Side-chain swaps in a minibinder for odorant-binding protein 56e

The target was odorant-binding protein 56e from mosquitoes (Culicidae): MKRFNLSDVTLRLVLAVTLAVLIRPSSGQDFKGAIDQCTKEFDMDMDVVISLKYGDFSERDPLIECFTECLMKRSGFMFDDYSYNKTLIIGFAGRYLEPEGAQTVWENCADKFGTTVCVTGFEMYQCIHETAVSEWVESNF

The starting minibinder had this sequence: MTVIEFLEKLLDKYKINKYAKKFVLKIVKEYPGVNLEPFADFMEEFFGIGFDGYDKKQFKLLRKIFKKVKKFKEKQ

Nothing here rests on a binding measurement, as every structure and outcome was computed.

Round 1. In the starting binder, our first reference, phenylalanine 47 was changed to valine and glycine 50 to tryptophan. Predicted binding was essentially unchanged. Val47 still lay against target Lys53 and Tyr54, but lost the contact with His129 and the backbone hydrogen bond to Lys53. Trp50 reached from a loop to target Phe31, Ile35, Ser75, Phe77 and Tyr125, where glycine had only grazed the surface. The reference stayed.

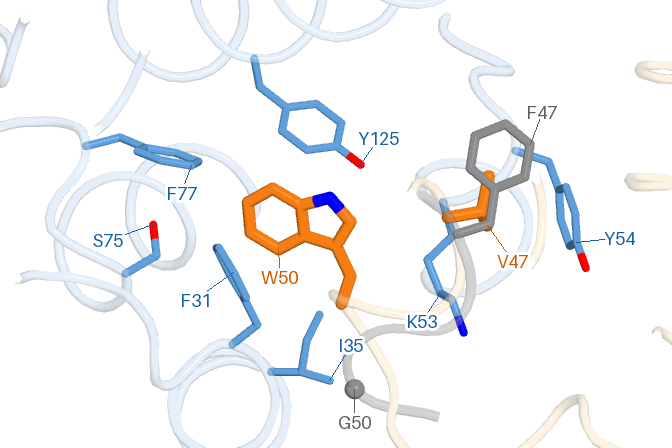
Glycine 50 to tryptophan and phenylalanine 47 to valine, with old side chains in gray, new ones in orange and target residues, including Phe31, Lys53 and Tyr125, in blue. In every panel, a dashed line is a polar contact in that particular model; some don't hold up in repeat predictions, and the text doesn't count them.

Round 2. Swapping glutamate 45 to phenylalanine and aspartate 55 to arginine gave a poorer predicted binder. Phe45, in helix 3, rested on target Arg95 and Tyr96 but lacked the former backbone hydrogen bond to Tyr96. In helix 4, Asp55 had formed a salt bridge with target Lys53 and a hydrogen bond with Tyr54, whereas Arg55 held no lasting contact. Removing acids beside positive target residues may have been the cost.

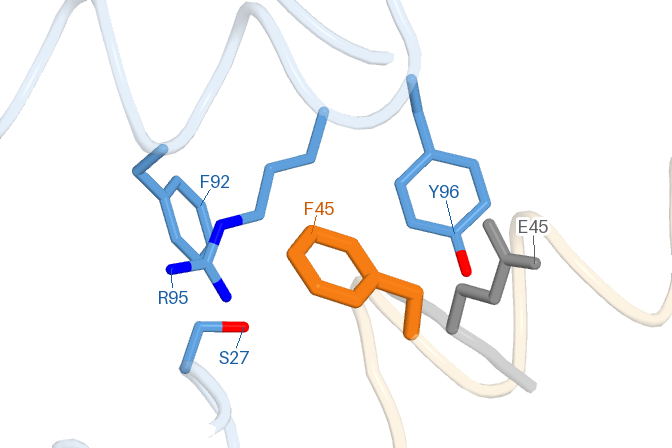
Glutamate 45 to phenylalanine, beside target Phe92, Arg95 and Tyr96.

Round 3. With isoleucine 49 to glutamine and glycine 50 to tryptophan, the design ranked about level with the reference. Loop residue 49 left target Phe31 for Phe92 and Arg95, hydrogen-bonding to the arginine, while Trp50 settled against Phe31 and Tyr125. The new contacts brought no net benefit, and neither swap was kept.

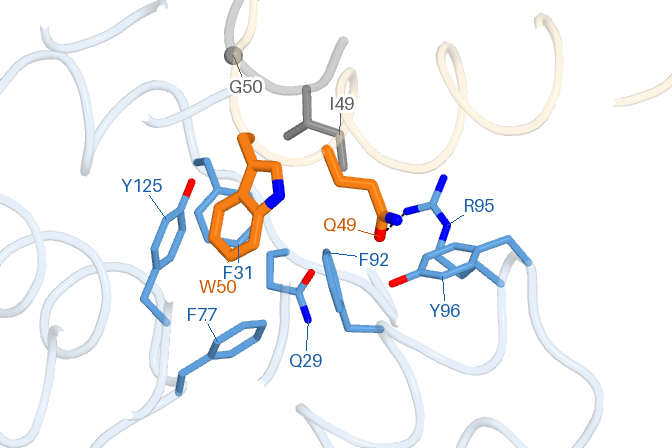
Isoleucine 49 to glutamine and glycine 50 to tryptophan, with target Phe31, Phe92, Arg95 and Tyr125.

Round 4. Asparagine 35 to isoleucine, together with phenylalanine 47 to aspartate, was expected to reduce affinity. Ile35 preserved the hydrogen bond to target Asn140, which joined backbone to backbone. Asp47, however, only brushed the target, giving up phenylalanine's packing against Lys53, Tyr54 and His129 and its backbone hydrogen bond. A short, charged side chain probably suited this partly aromatic surface poorly.

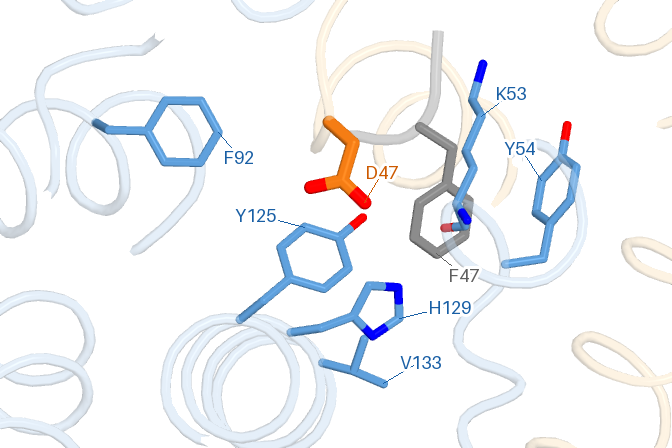
Phenylalanine 47 to aspartate, near target Lys53, Tyr54 and His129.

Round 5. The next swaps were tyrosine 19 to lysine and phenylalanine 46 to tyrosine, and the design ranked worse. Lys19, in helix 2, still touched target Ile50, Ser51 and Tyr54, and added a salt bridge to Asp47 and a hydrogen bond to Ser51. Tyr46 hydrogen-bonded to the backbone of target Ile128 but lost Val133. Polar groups must shed water to form such bonds, which may explain why these did not pay.

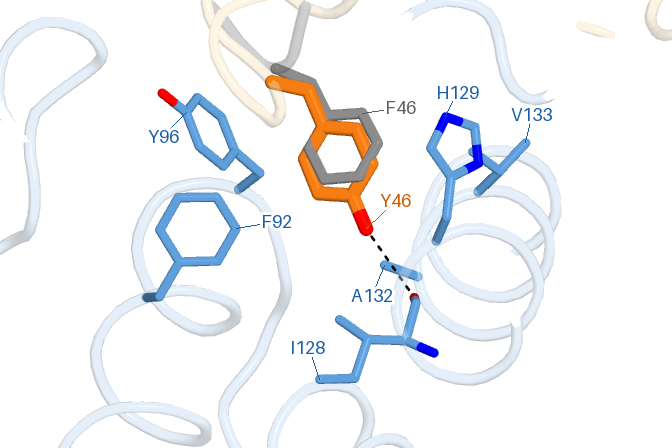
Phenylalanine 46 to tyrosine, among target Phe92, Tyr96, Ile128, His129 and Val133.

Round 6. Tyrosine 31 to arginine and phenylalanine 47 to valine were together predicted to boost binding. Arg31 retained the loop's contacts with target Val137 and Phe141 and added a salt bridge to Glu138. Val47 gave up target His129 but this time kept its backbone hydrogen bond to Lys53, and binder Ile49 gained one too, while binder Asp55 lost its polar contacts. The smaller valine may have let the backbone settle around Lys53, though neither swap was tested alone. This design became the reference.

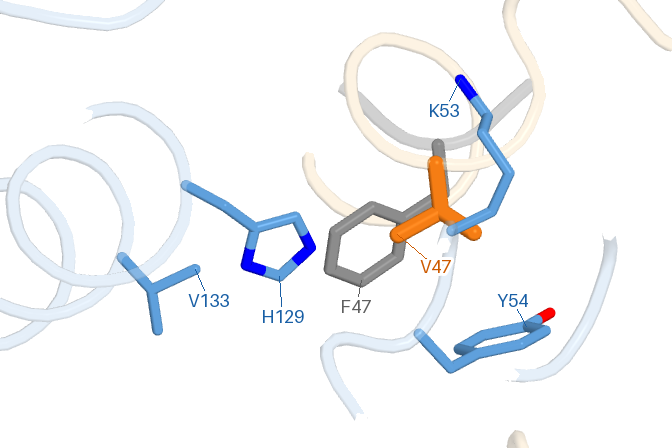
Phenylalanine 47 to valine, with target Lys53, Tyr54 and His129.

Round 7. Changing arginine 31 back to tyrosine and glutamate 45 to aspartate gave a better predicted binder. Tyr31 lost the salt bridge to target Glu138 but still covered Val137 and Phe141, and binder Val34 now touched Val137. Asp45 stayed against target Tyr96, trading the backbone hydrogen bond for a salt bridge with Arg95. The shorter acid may have placed its charge more usefully. This became the reference, carrying Val47 and Asp45, with Tyr31 restored.

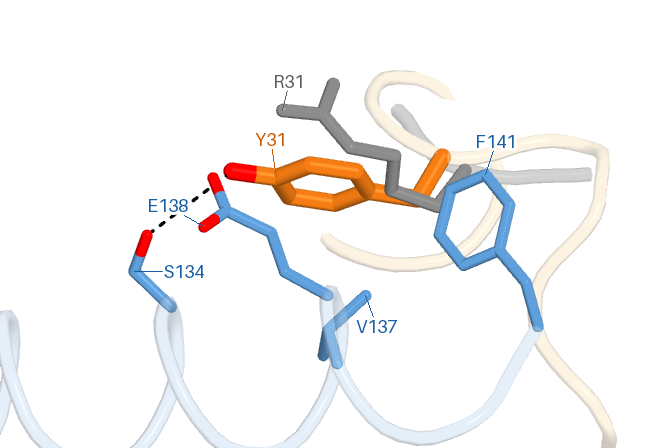
Arginine 31 to tyrosine, beside target Val137, Glu138 and Phe141.

Round 8. When tyrosine 31 went to arginine and isoleucine 49 to proline, predicted binding was reduced. Arg31 regained target Glu138 but let go of Phe141. Ile49 had lain against target Phe31, Phe92 and Arg95, with a backbone hydrogen bond to Lys53, and Pro49 kept none of this. Binder Asp52 also lost its salt bridge to target Lys32, suggesting that the rigid proline had disturbed the loop.

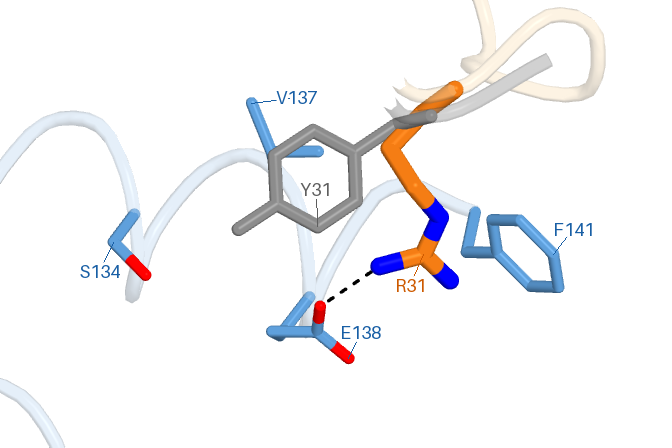
Tyrosine 31 to arginine, with target Val137, Glu138 and Phe141.

Round 9. Tyrosine 31 to arginine, now paired with glycine 50 to tryptophan, ranked worse than the reference. Arg31 bridged to target Glu138 without losing Val137 or Phe141, and Trp50 spread across target Phe31, Ser75, Phe77, Phe92 and Tyr125. Yet binder residues 47 and 49 both lost their backbone hydrogen bonds to target Lys53. Accommodating the large ring may have displaced the loop.

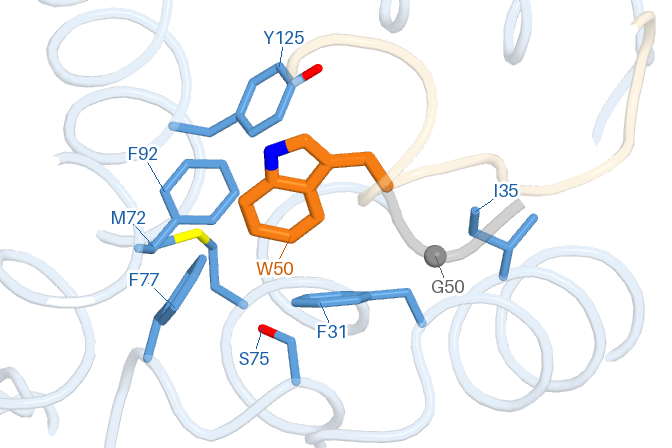
Glycine 50 to tryptophan near target Phe31, Phe77, Phe92 and Tyr125, with the old binder laid onto the new pose.

Round 10. The combination of isoleucine 49 to proline and glycine 50 to tryptophan was predicted to diminish binding. Pro49 touched target Phe31 and Phe92 but lost Arg95 and the backbone hydrogen bond to Lys53. Trp50 found a hydrophobic patch including target Ile35, Leu71 and Phe77. As in the other proline design, binder Asp52 parted from target Lys32, again pointing to an altered loop.

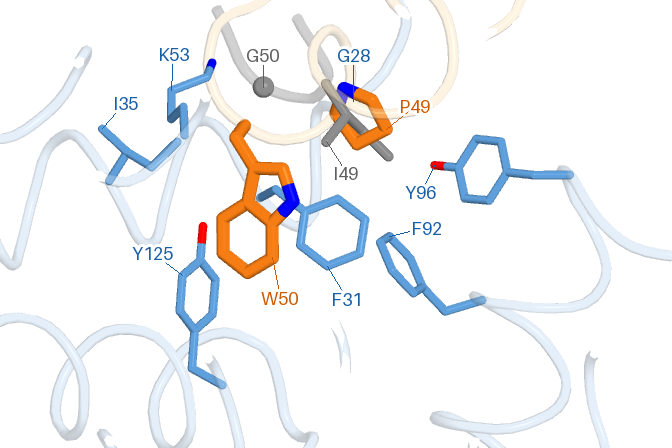
Glycine 50 to tryptophan and isoleucine 49 to proline, with target Phe31, Ile35, Phe92 and Tyr125.

Round 11. Valine 47 was returned to phenylalanine and glycine 50 was swapped to phenylalanine, which made a much poorer predicted binder. Phe47 recovered target His129, and Phe50 met target Phe31, Ile35, Phe92 and Tyr125. Meanwhile, binder Ile49 lost its hydrogen bond to target Lys53, and in helix 2, Phe23 and Ile27 came away from target Tyr54 and Val133, respectively. The added bulk may have shifted the whole binder.

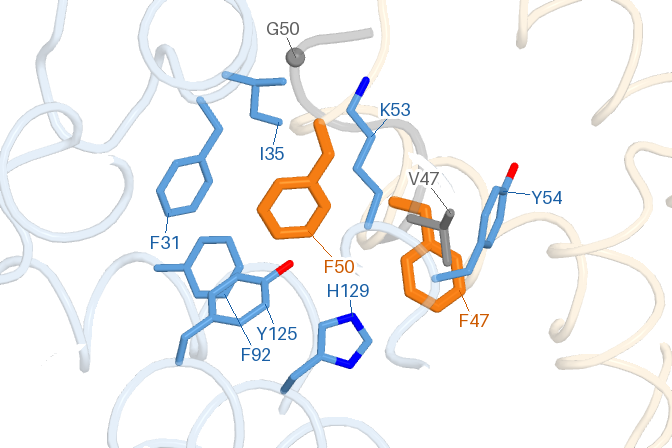
Glycine 50 to phenylalanine and valine 47 to phenylalanine, with target Phe31, Lys53, Tyr125 and His129.

Round 12. After tyrosine 19 to phenylalanine and phenylalanine 51 to tyrosine, predicted binding was reduced. Phe19 kept the same target neighbors, Asp47, Ile50, Ser51 and Tyr54. In the loop, Tyr51 stayed on target Ile50 and Lys53 but exchanged Ile35 and Val49 for Met46. Its hydroxyl may have been unwelcome among those aliphatic side chains, although the hydroxyl removed at 19 could also have mattered.

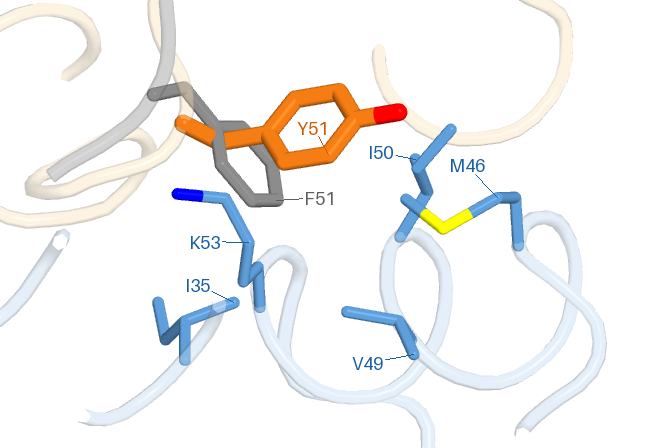
Phenylalanine 51 to tyrosine, near target Ile35, Met46, Val49, Ile50 and Lys53.

Round 13. Asparagine 17 to tyrosine, with phenylalanine 42 to tryptophan, was expected to reduce affinity. Loop residue 17, previously at the fringe, now touched target Ile50 and hydrogen-bonded to Asp47. Trp42 kept target Tyr96, Val133 and Trp136 and added a hydrogen bond to the Tyr96 backbone. But binder Tyr19 lost target Ile50, and binder Phe46 lost Phe92, so each larger ring may have crowded a well-placed neighbor.

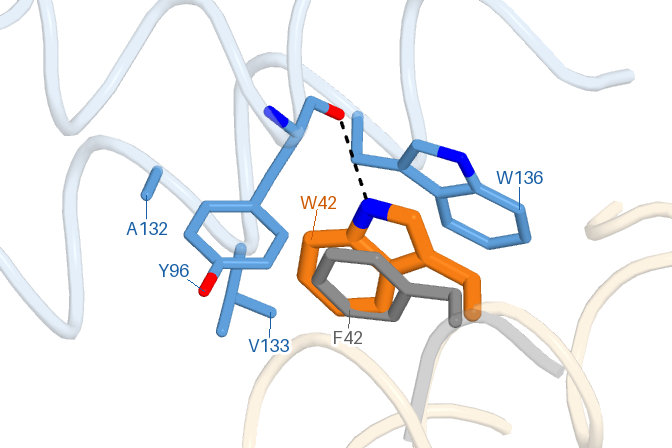
Phenylalanine 42 to tryptophan, against target Tyr96, Val133 and Trp136.

Round 14. With proline 38 to glycine and glycine 50 to tryptophan, the design ranked far worse. Pro38, in helix 3, had rested on target Trp136, which glycine hardly reached. Trp50 met only target Phe31 and Ile35, and the backbone hydrogen bonds from binder residues 47 and 49 to Lys53 disappeared. Lost packing, a more flexible helix and a displaced loop could all have contributed.

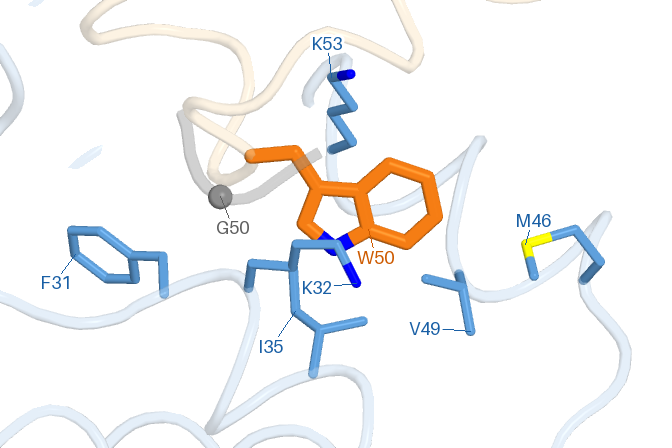
Glycine 50 to tryptophan, beside target Phe31, Ile35 and Lys53.

Round 15. Swapping tyrosine 19 to asparagine and asparagine 35 to isoleucine was predicted to diminish binding greatly. Asn19 still touched target Ile50, Ser51 and Tyr54, but no longer Asp47. Ile35 kept the backbone bond to target Asn140 and added packing against Asn140 and Phe141. These modest differences did not explain so large a drop, though asparagine would cover less surface than an aromatic ring.

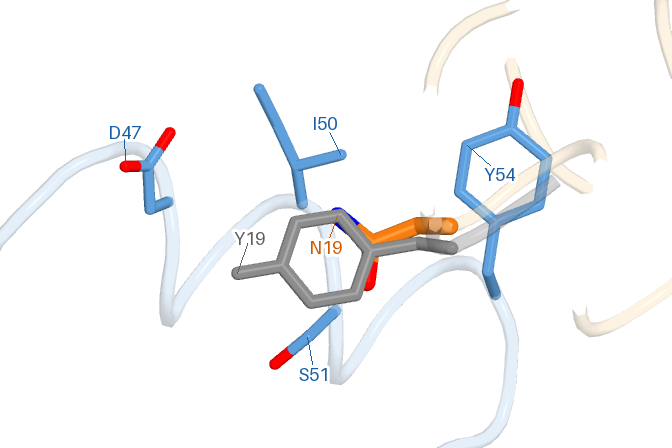
Tyrosine 19 to asparagine, with target Asp47, Ile50, Ser51 and Tyr54.

Round 16. Valine 34 to alanine and tyrosine 54 to arginine produced a far poorer predicted binder. Loop residue 34 moved from target Val137 to Phe141, and binder Asp52 lost its salt bridge to target Lys32. Binder residue 54 made no persistent target contact before or after, so any effect there was probably indirect, perhaps through loop shape or added positive charge.

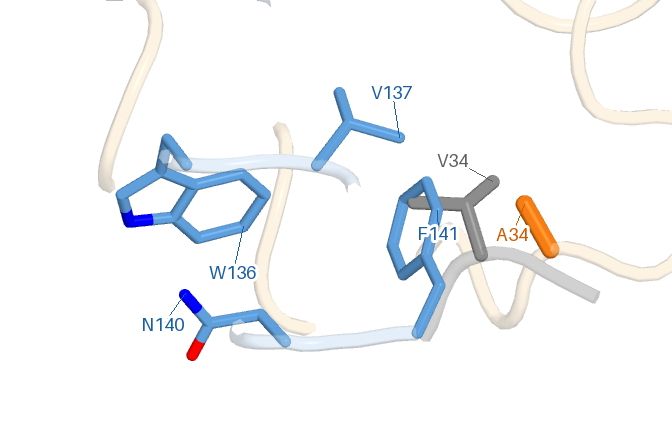
Valine 34 to alanine, near target Val137 and Phe141.

Round 17. The binder's tyrosine 54 went to glutamate and its glutamine 58 to arginine, and predicted binding was sharply reduced. Neither new side chain held on to the target, and the old ones had scarcely engaged it. Elsewhere, binder Val34 lost target Val137, Phe46 lost Val133, and Val47 lost its hydrogen bond to Lys53. Binder Tyr54 may have supported the binder's own structure, but the contacts could not establish that.

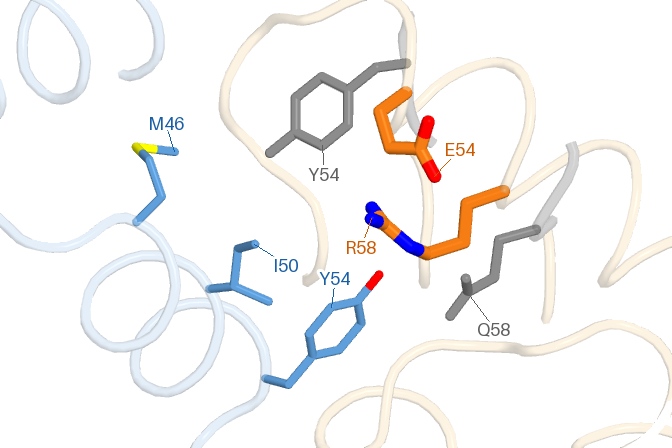
Glutamine 58 to arginine and tyrosine 54 to glutamate, with target Met46, Ile50 and Tyr54.

Round 18. Isoleucine 49 to serine, alongside phenylalanine 51 to glycine, ranked worse. Ser49 touched only target Lys32, abandoning Phe31, Phe92 and Arg95, and Gly51 left target Ile35, Val49 and Ile50 uncovered. Binder Gly48 picked up a backbone hydrogen bond to target Lys53 as residues 47 and 49 lost theirs. The loop probably missed its hydrophobic anchors.

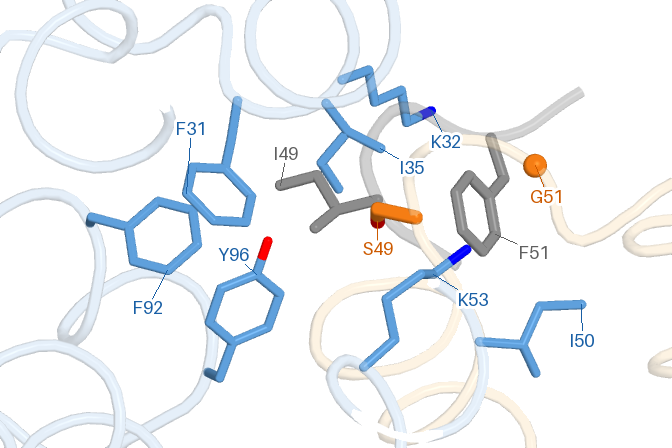
Isoleucine 49 to serine and phenylalanine 51 to glycine, with target Phe31, Ile35, Ile50 and Phe92.

The best design overall came from round 7. It differed from the start only by glutamate 45 to aspartate and phenylalanine 47 to valine, yet it ranked far better, and its interface was predicted with confidence.

Its sequence was: MTVIEFLEKLLDKYKINKYAKKFVLKIVKEYPGVNLEPFADFMEDFVGIGFDGYDKKQFKLLRKIFKKVKKFKEKQ

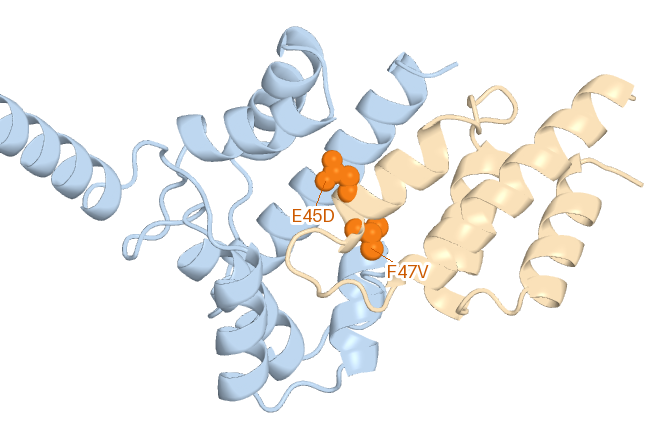
The whole final complex, with the target in pale blue, the binder in pale orange and the side chains that differ from the start as orange spheres.

Because the swaps came in pairs, lessons about single positions remain inferences. The predictions favored a largely hydrophobic binding face. In helix 2, binder Tyr19 and Phe23 lay around target Tyr54, with Ile27 on Val133. Binder Tyr31 and Val34 covered target Val137, while in helix 3, Pro38, Phe39, Phe42 and Phe46 covered the surface formed by target Phe92, Tyr96, Val133 and Trp136. In the following loop, binder Ile49 and Phe51 supplied nonpolar anchors against target Phe31, Ile35 and Ile50.

Around target Lys53, the predictions favored a compact hydrophobic valine at binder position 47 and glycine at 50, with backbone hydrogen bonds from residues 47 and 49. Complementary charges completed the interface, pairing binder Asp45 with target Arg95, Asp52 with Lys32, and Lys22 with Asp56.

The predictions argued against proline at binder position 49, an acid at 47, shrinking the hydrophobic anchors, and charged replacements for binder Tyr54. Every design that altered Tyr19, Phe42, Phe46 or Phe51 ranked worse, and a large aromatic ring at 50 never brought a gain, however much surface it reached. Above all, they favored preserving the fit of the existing side chains and backbone over adding contacts.